# Mutating a minibinder against a glutamine cyclotransferase

The target was glutamine cyclotransferase from Sphingobacteriaceae: MPTTASTKGGGYLDPPPGVPADGQSKLVRTNLQTGKILQQKMIDPKVFAEGIAVIGDKIMMLTWKEKIGYVFDRKTFELKNTFNNNVGVEGWGVTYDGNKLYMDDSTNRIWFLNKDTYQQTGYIDVYDDKGPVNEINELEYIDGKLYANVYNTDNILVIDPKTGAVLQRADMSSLYPKSQRNTEADVLNGIAYDKATKRIFVTGKKWNKLFQVSFSKK

The starting minibinder was: MRRRRVRVEADEWPLPGVPNVQGFVVDDDGFLIAVVLSDEPVPESLVRSPGRRRAVVEADVDDA

Folding the sequences together gives this model.
Amino acid sequence: MPTTASTKGGGYLDPPPGVPADGQSKLVRTNLQTGKILQQKMIDPKVFAEGIAVIGDKIMMLTWKEKIGYVFDRKTFELKNTFNNNVGVEGWGVTYDGNKLYMDDSTNRIWFLNKDTYQQTGYIDVYDDKGPVNEINELEYIDGKLYANVYNTDNILVIDPKTGAVLQRADMSSLYPKSQRNTEADVLNGIAYDKATKRIFVTGKKWNKLFQVSFSKK
Amino acid sequence: MRRRRVRVEADEWPLPGVPNVQGFVVDDDGFLIAVVLSDEPVPESLVRSPGRRRAVVEADVDDA
């Protein structure tokens, strides 16, 4: 009976000999409307894959602690190259604004990376009226702002990419209440933006649902 | 804390399997690309019509 326990960024998934692994990282392409898996690629079992960003015809993928980034062809999922990633404490979320990459690392810092070399060019520190905001995780550039999950919370932050200021914090606890979730469901995590339709999608780890959300202004 | 209520409207789609999502993006062709953890190959599931349930929830919003 394999254990299904998983941890955020868990390098502790190297079980003793004879114990089944709890999971392998996979890259998947899905039809957004039907949920059908159209393509998948197994990621090197020695790495723990983290956030991804699409850069034109490429997918850039972070790894948790391995200090290596992966670059795949967006259409075929073939590995094109790797690069050394010595930026940040860990590799968590990443997004692309059409010019540069933003990467977070479990702390309050969001690093800027060059879109061609993936090397750091700067950073912002995320803060609100109570000080630094740590554990910035999934990250998505939406219409001039950074949207982020905060690990182990039901919050989504809207962050000014120039200053690091938290502009808004949305409490999403009513989106998929715990009493309604499937039993294996874990934390809220995962924000995606379809620029063509201006639709925002959210999910969580081991959730059996994906939500398209919109926020009404008052 | 300055709070106002915002309306979050949500349509839901069932996901195939129960993916442990690490990364998540919609590409320029409208496909959902994700990094998931799984013990087994991600199975193709039978497609059901998305529940077009319109959920209305409240989100507390702080202006920072």
């Amino acid at each position: 009976m394999p254990t299904t326990a998983s941890t955020k960024g868990g390098g502790y998934l190297d079980p003793p000999p004879g114990v089944p692994a709890d999971g392998q990282s996979k890259l998947v392409r899905t039809n957004l409307q039907t949920g059908k898996i159209l393509q998948q690629k197994m990621i090197d079992p020695k790495v723990f894959a983290e956030g991804i960003a699409v850069i034109g015809d490429k997918i850039m993928m972070l790894t948790w602690k391995e200090k290596i980034g992966y670059v795949f062809d967006r259409k075929t999922f073939e590995l094109k190259n790797t690069f050394n990633n010595n930026v940040g404490v860990e590799g968590w979320g990443v997004t692309y604004d059409g010019n540069k990459l933003y990467m977070d690392d479990s702390t309050n810092r969001i690093w800027f990376l060059n879109k061609d070399t993936y090397q750091q060019t700067g950073y912002i520190d995320v803060y609100d009226d109570k000080g630094p905001v740590n554990e910035i995780n999934e990250l998505e550039y939406i219409d001039g702002k950074l949207y982020a999950n905060v690990y182990n919370t039901d919050n989504i932050l809207v962050i000014d990419p120039k200053t690091g200021a938290v502009l808004q914090r949305a409490d999403m606890s009513s989106l998929y209440p715990k009493s309604q979730r499937n039993t294996e469901a874990d934390v809220l995590n995962g924000i995606a933006y379809d620029k063509a339709t201006k639709r925002i999608f959210v999910t969580g780890k081991k959730w059996n649902k994906l939500f398209q959300v919109s926020f009404s202004k008052k | 804390m300055r709070r106002r209520r915002v309306r979050v409207e949500a349509d839901e789609w069932p996901l195939p399997g129960v993916p442990n999502v690490q990364g998540f993006v919609v590409d320029d062709d409208g496909f959902l690309i994700a990094v998931v953890l799984s013990d087994e190959p991600v199975p193709e599931s039978l497609v059901r019509s998305p529940g077009r349930r319109r959920a209305v929830v409240e989100a507390d919003v702080d202006d920072a």

All structures and binding outcomes here are computational predictions, and none was measured.

1. The first candidate, E9T with Q22L, was predicted to bind worse than the starting design, which remained the reference. Position 9, in the binder's first strand, kept its backbone hydrogen bond to target S214. In the second strand, Q22 had touched target F48 and E50 and hydrogen-bonded to K205. Leucine, lacking a polar tip, retained only F48, a plausible source of the setback.

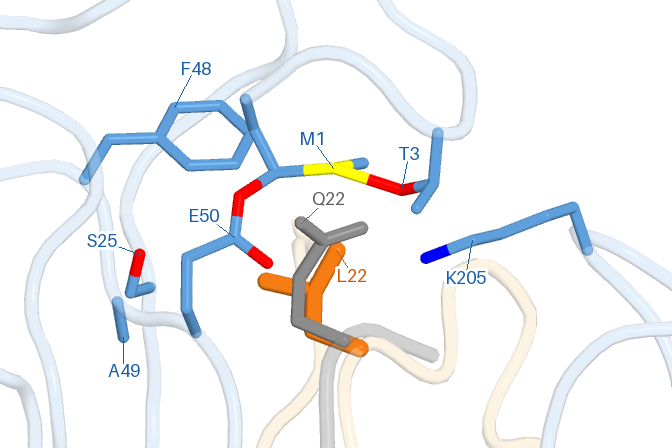
Q22L near target F48, E50 and K205, with the old side chain gray, the new one orange and target residues blue. Dashes in these pictures mark polar contacts in a single prediction; only those that persist from model to model count as bonds in the text.

2. R4M with V25A was predicted to be tolerated, with no real change, and the reference stayed. Position 4 only grazed the target with either side chain. In the second strand, alanine kept valine's contact with target I52 but no longer reached V54, suggesting that this contact mattered little.

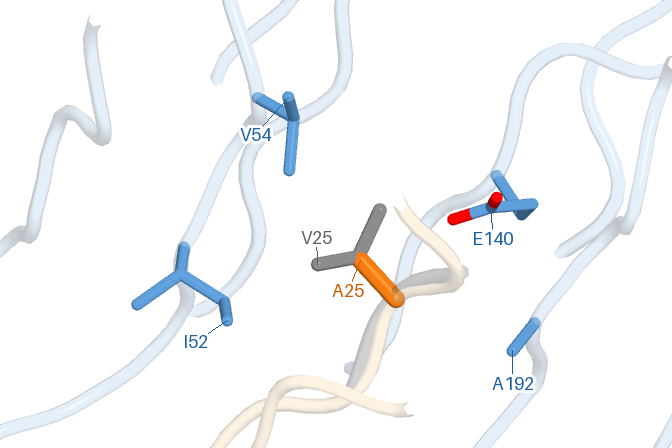
V25A beside target I52 and V54.

3. R5Q and D11A together were expected to hurt binding and were dropped. Both lay in the first strand, where position 5 stayed peripheral and position 11 kept its backbone bond to target Q212. Farther away, binder Q22 lost its contacts with target E50 and K205, but the mutated residues' own contacts did not explain the result.

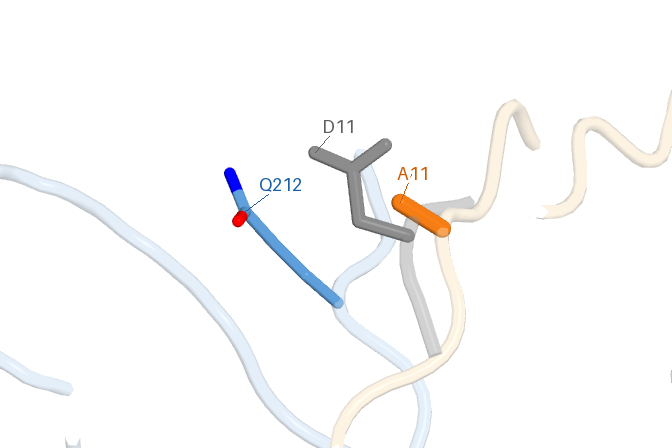
D11A beside target Q212.

4. Pairing Q22E with D28T was predicted to be severely damaging, and the candidate was discarded. No reliable bound arrangement emerged, leaving no new contacts to inspect. Glutamate might have been repelled by target E50, which Q22 had touched. Loop residue D28 had no consistent target contact, though it could have supported the binder's fold.

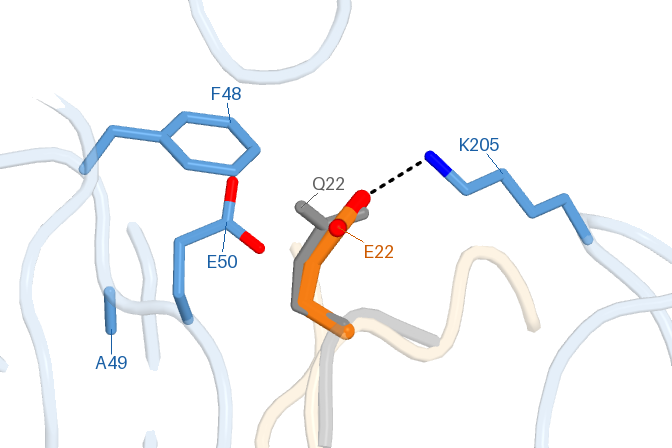
Q22E with target F48, E50 and K205.

5. The candidate carrying F31Y and L32Y in the third strand was a poorer predicted binder and was set aside. Y31 kept phenylalanine's contacts with target R29 and L38 and added T30 and N31. Binder Y32 preserved leucine's backbone bond to target T30 and contact with target L32, while also resting against T30. Broader contact was thus no guarantee of improvement, although binder R53 also came near the like-charged target K209.

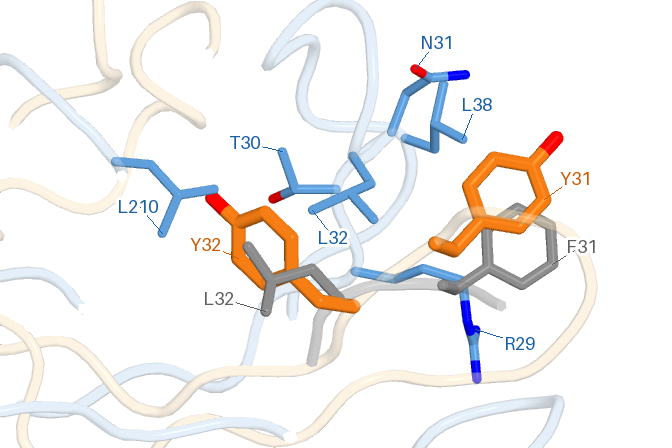
F31Y and L32Y among target R29, T30, N31, L32 and L38.

6. E12Y with I33M was expected to reduce affinity, leaving the reference unchanged. In the first strand, tyrosine still lay against target K209 and F211 but could not make glutamate's salt bridge to K209. In the third, methionine kept target I59 and traded I52 for R29 and F77. Either the lost charge pair or the altered hydrophobic fit could have been responsible.

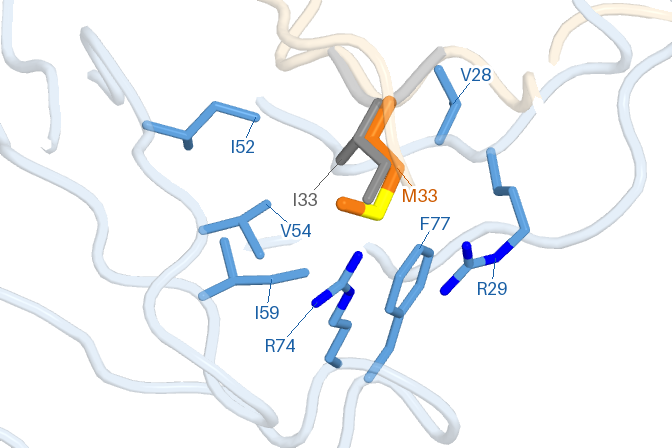
I33M among target R29, I52, I59 and F77.

7. Combining D28T with D60Y gave a much poorer predicted binder, which had no dependable bound structure and was not kept. D60, in the fourth strand, had paired its backbone with target D171 despite their like charges, so removing its charge might have seemed attractive. Loop mutation D28T was shared with candidate 4, making it a suspect, though it was never tested alone.

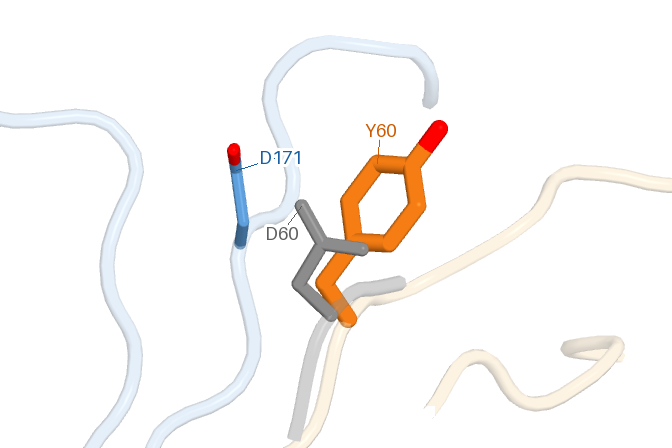
D60Y with target D171.

8. D11V with D63E was predicted to bind better and became the reference. V11 kept the backbone bond to target Q212, and position 63, in the fourth strand, still only brushed target L167 and Q168. Alanine had also removed the charge at 11 without benefit, so valine's branched, strand-favoring shape is a likelier contributor. Binder S38 also gained a hydrogen bond to the backbone of target Q24, and neither mutation could be credited separately.

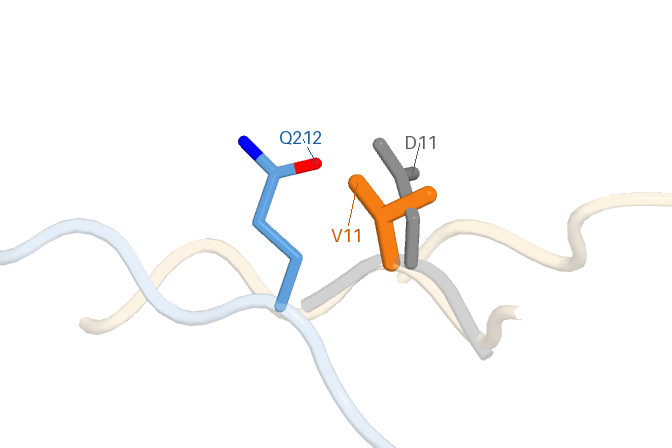
D11V beside target Q212.

9. N20E plus L37R was expected to enhance affinity, and both were carried forward. Loop residue E20 kept asparagine's contact with target K206 and added a salt bridge to K205. In the third strand, L37 had only skimmed the target in the reference. Arginine lay along target G23, Q24 and F48 and hydrogen-bonded to S25 and the G23 backbone. Its long stem and polar tip appeared to suit this mixed surface.

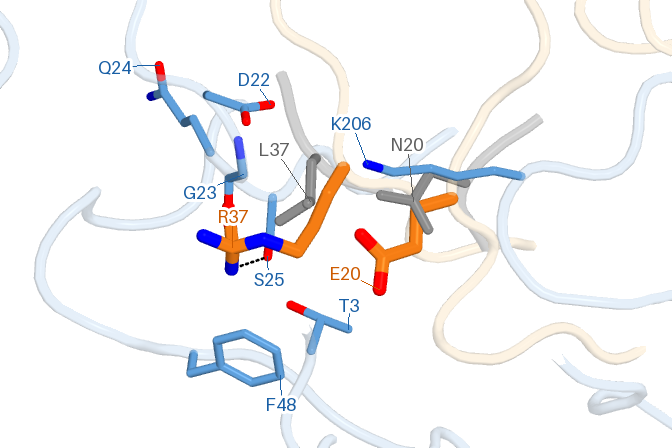
L37R and N20E with target G23, Q24, S25, F48 and K206.

10. Adding G23S and S45V was predicted to be advantageous, giving a new reference. Binder G23, in the second strand, had made little contact. Serine nestled against target G51 and hydrogen-bonded to E138 and the I52 backbone, as a small hydroxyl side chain can in tight quarters. In a loop, V45 settled onto target G35, which S45 had only grazed. Both changes may have contributed.

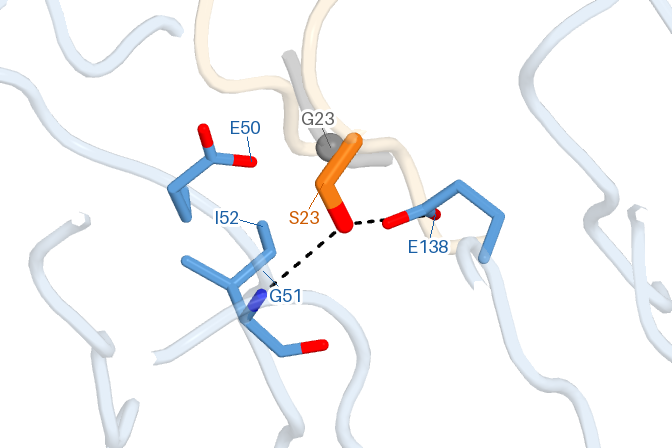
G23S near target G51, I52 and E138.

11. E9T with A64F produced a better predicted binder, which took over as the reference. T9 maintained the backbone bond to target S214. At the binder's C-terminus, alanine had touched only target L167. Phenylalanine kept the backbone bond there and spread its contacts across target D128, D129 and V166 through R169, while binder M1 lost D129 and V166. The ring plausibly drove the gain by covering more surface. E9T's presence here also pointed toward Q22L as the liability in candidate 1.

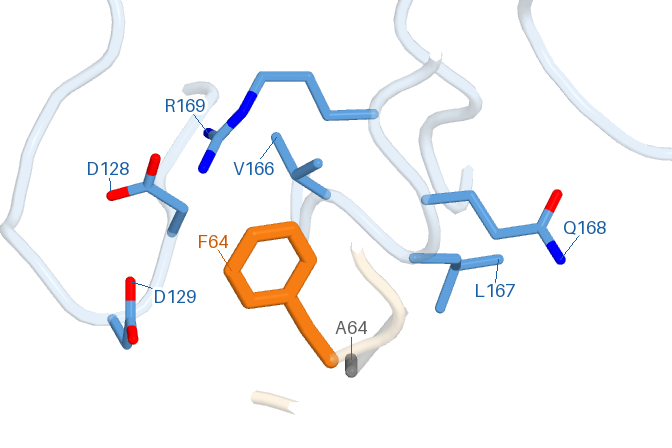
A64F among target D128, D129 and V166 through R169.

12. V35R with V61S was predicted to bind far worse and was rejected. In the third strand, arginine retained valine's contacts with target A49, I52 and M61 and added a hydrogen bond to the A49 backbone. Burying a charge among these hydrophobic residues probably cost more than that bond returned. In the fourth strand, S61 gained a hydrogen bond to target Q168 but lost valine's contact with A170.

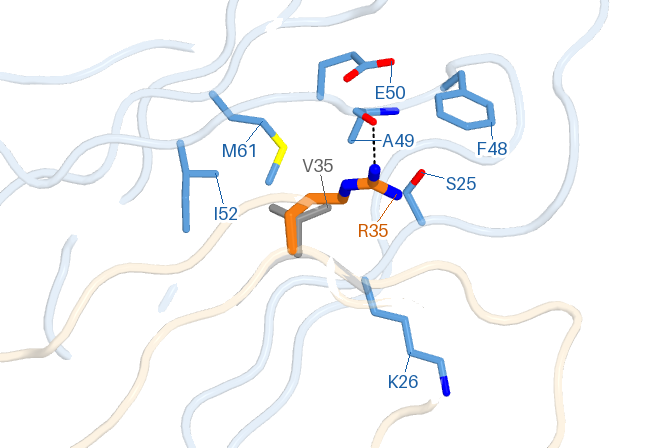
V35R among target A49, I52 and M61.

13. W13V with V35A was expected to hurt binding greatly, so the reference stood. In the first strand, W13 had spanned target L32, F201 and L210 and hydrogen-bonded to Q212. Valine held only L210, including the backbone bond. Binder A35 scarcely reached the target patch that V35 had covered. Both smaller side chains likely left hydrophobic space unfilled.

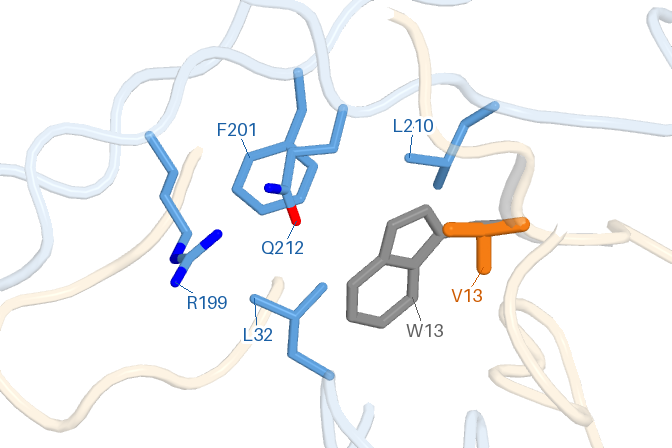
W13V near target L32, F201, L210 and Q212.

14. E12F and V57I were together predicted to be damaging and were not adopted. In the fourth strand, isoleucine added target L175 to valine's contact with S174. F12, like tyrosine earlier, stayed against target K209 and F211 without the salt bridge, suggesting that the negative charge mattered. The salt bridge between binder D29 and target R74 also disappeared.

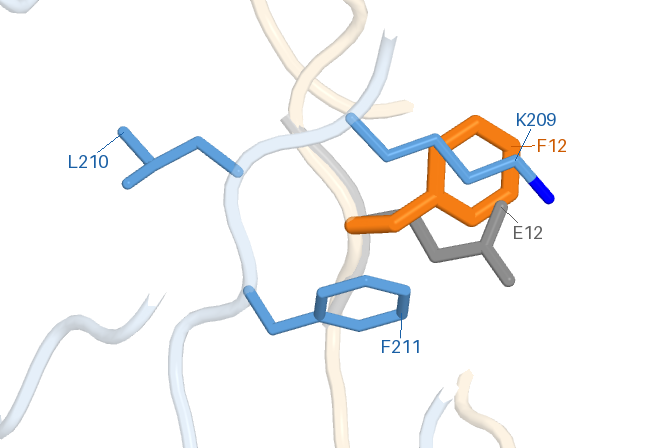
E12F beside target K209 and F211.

15. L15A with I33V was expected to reduce affinity sharply and was left behind. In the loop after the first strand, alanine kept leucine's contacts with target N208 and K209 but lost L210, and nearby binder V18 lost its hold on target E184, K206 and N208. In the third strand, I33 had reached target R29, I52, I59 and R74, whereas valine touched only I52. Shortening both side chains probably loosened the fit.

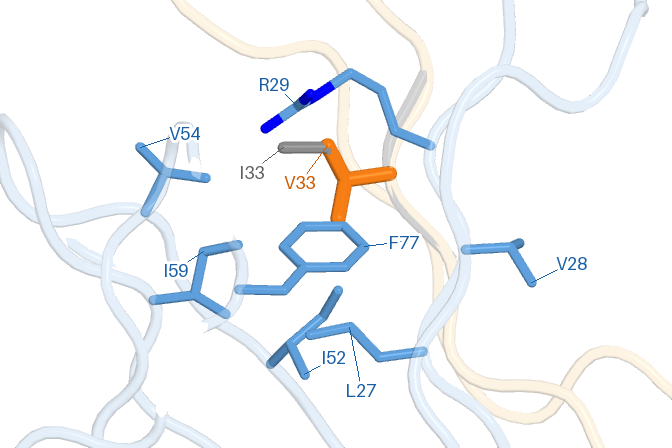
I33V near target R29, I52 and I59.

Candidate 11 was the best overall and was predicted to bind far better than the start, with a confidently modelled interface. It carried E9T, D11V, N20E, G23S, L37R, S45V, D63E and A64F.

Its sequence was: MRRRRVRVTAVEWPLPGVPEVQSFVVDDDGFLIAVVRSDEPVPEVLVRSPGRRRAVVEADVDEF

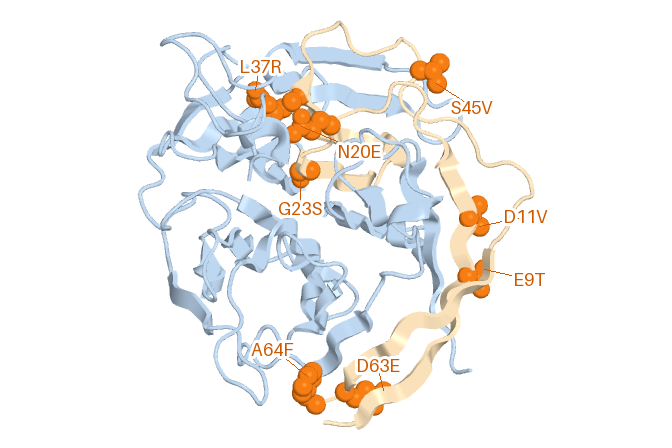
The final complex, with the target pale blue, the binder pale orange and side chains that differ from the start as orange spheres.

Against this target, the predictions favored binder strands that paired their backbones with target L210–S216, Q24–T30 and L167–D171. Hydrophobic binder side chains appeared to carry the interface: a large aromatic at 13, leucine at 15, isoleucine at 33 and valine at 35, alongside the untested F24 against target G190–A192 and F201. Phenylalanine at 64 and valine at 11 and 45 accompanied gains.

The favored polar residues on the binder were glutamate at 12 for target K209, glutamine at 22 for K205, serine at 23 for the I52 backbone and arginine at 37 for G23 and S25. Glutamate at 20 also accompanied a gain, though its salt bridge was absent from the final model. The predictions argued against shrinking the main hydrophobic anchors, burying a charge at 35, placing aromatics at 12, tyrosines at 31 and 32 together, or threonine at 28. Because mutations came in pairs, each single-position preference remains an inference.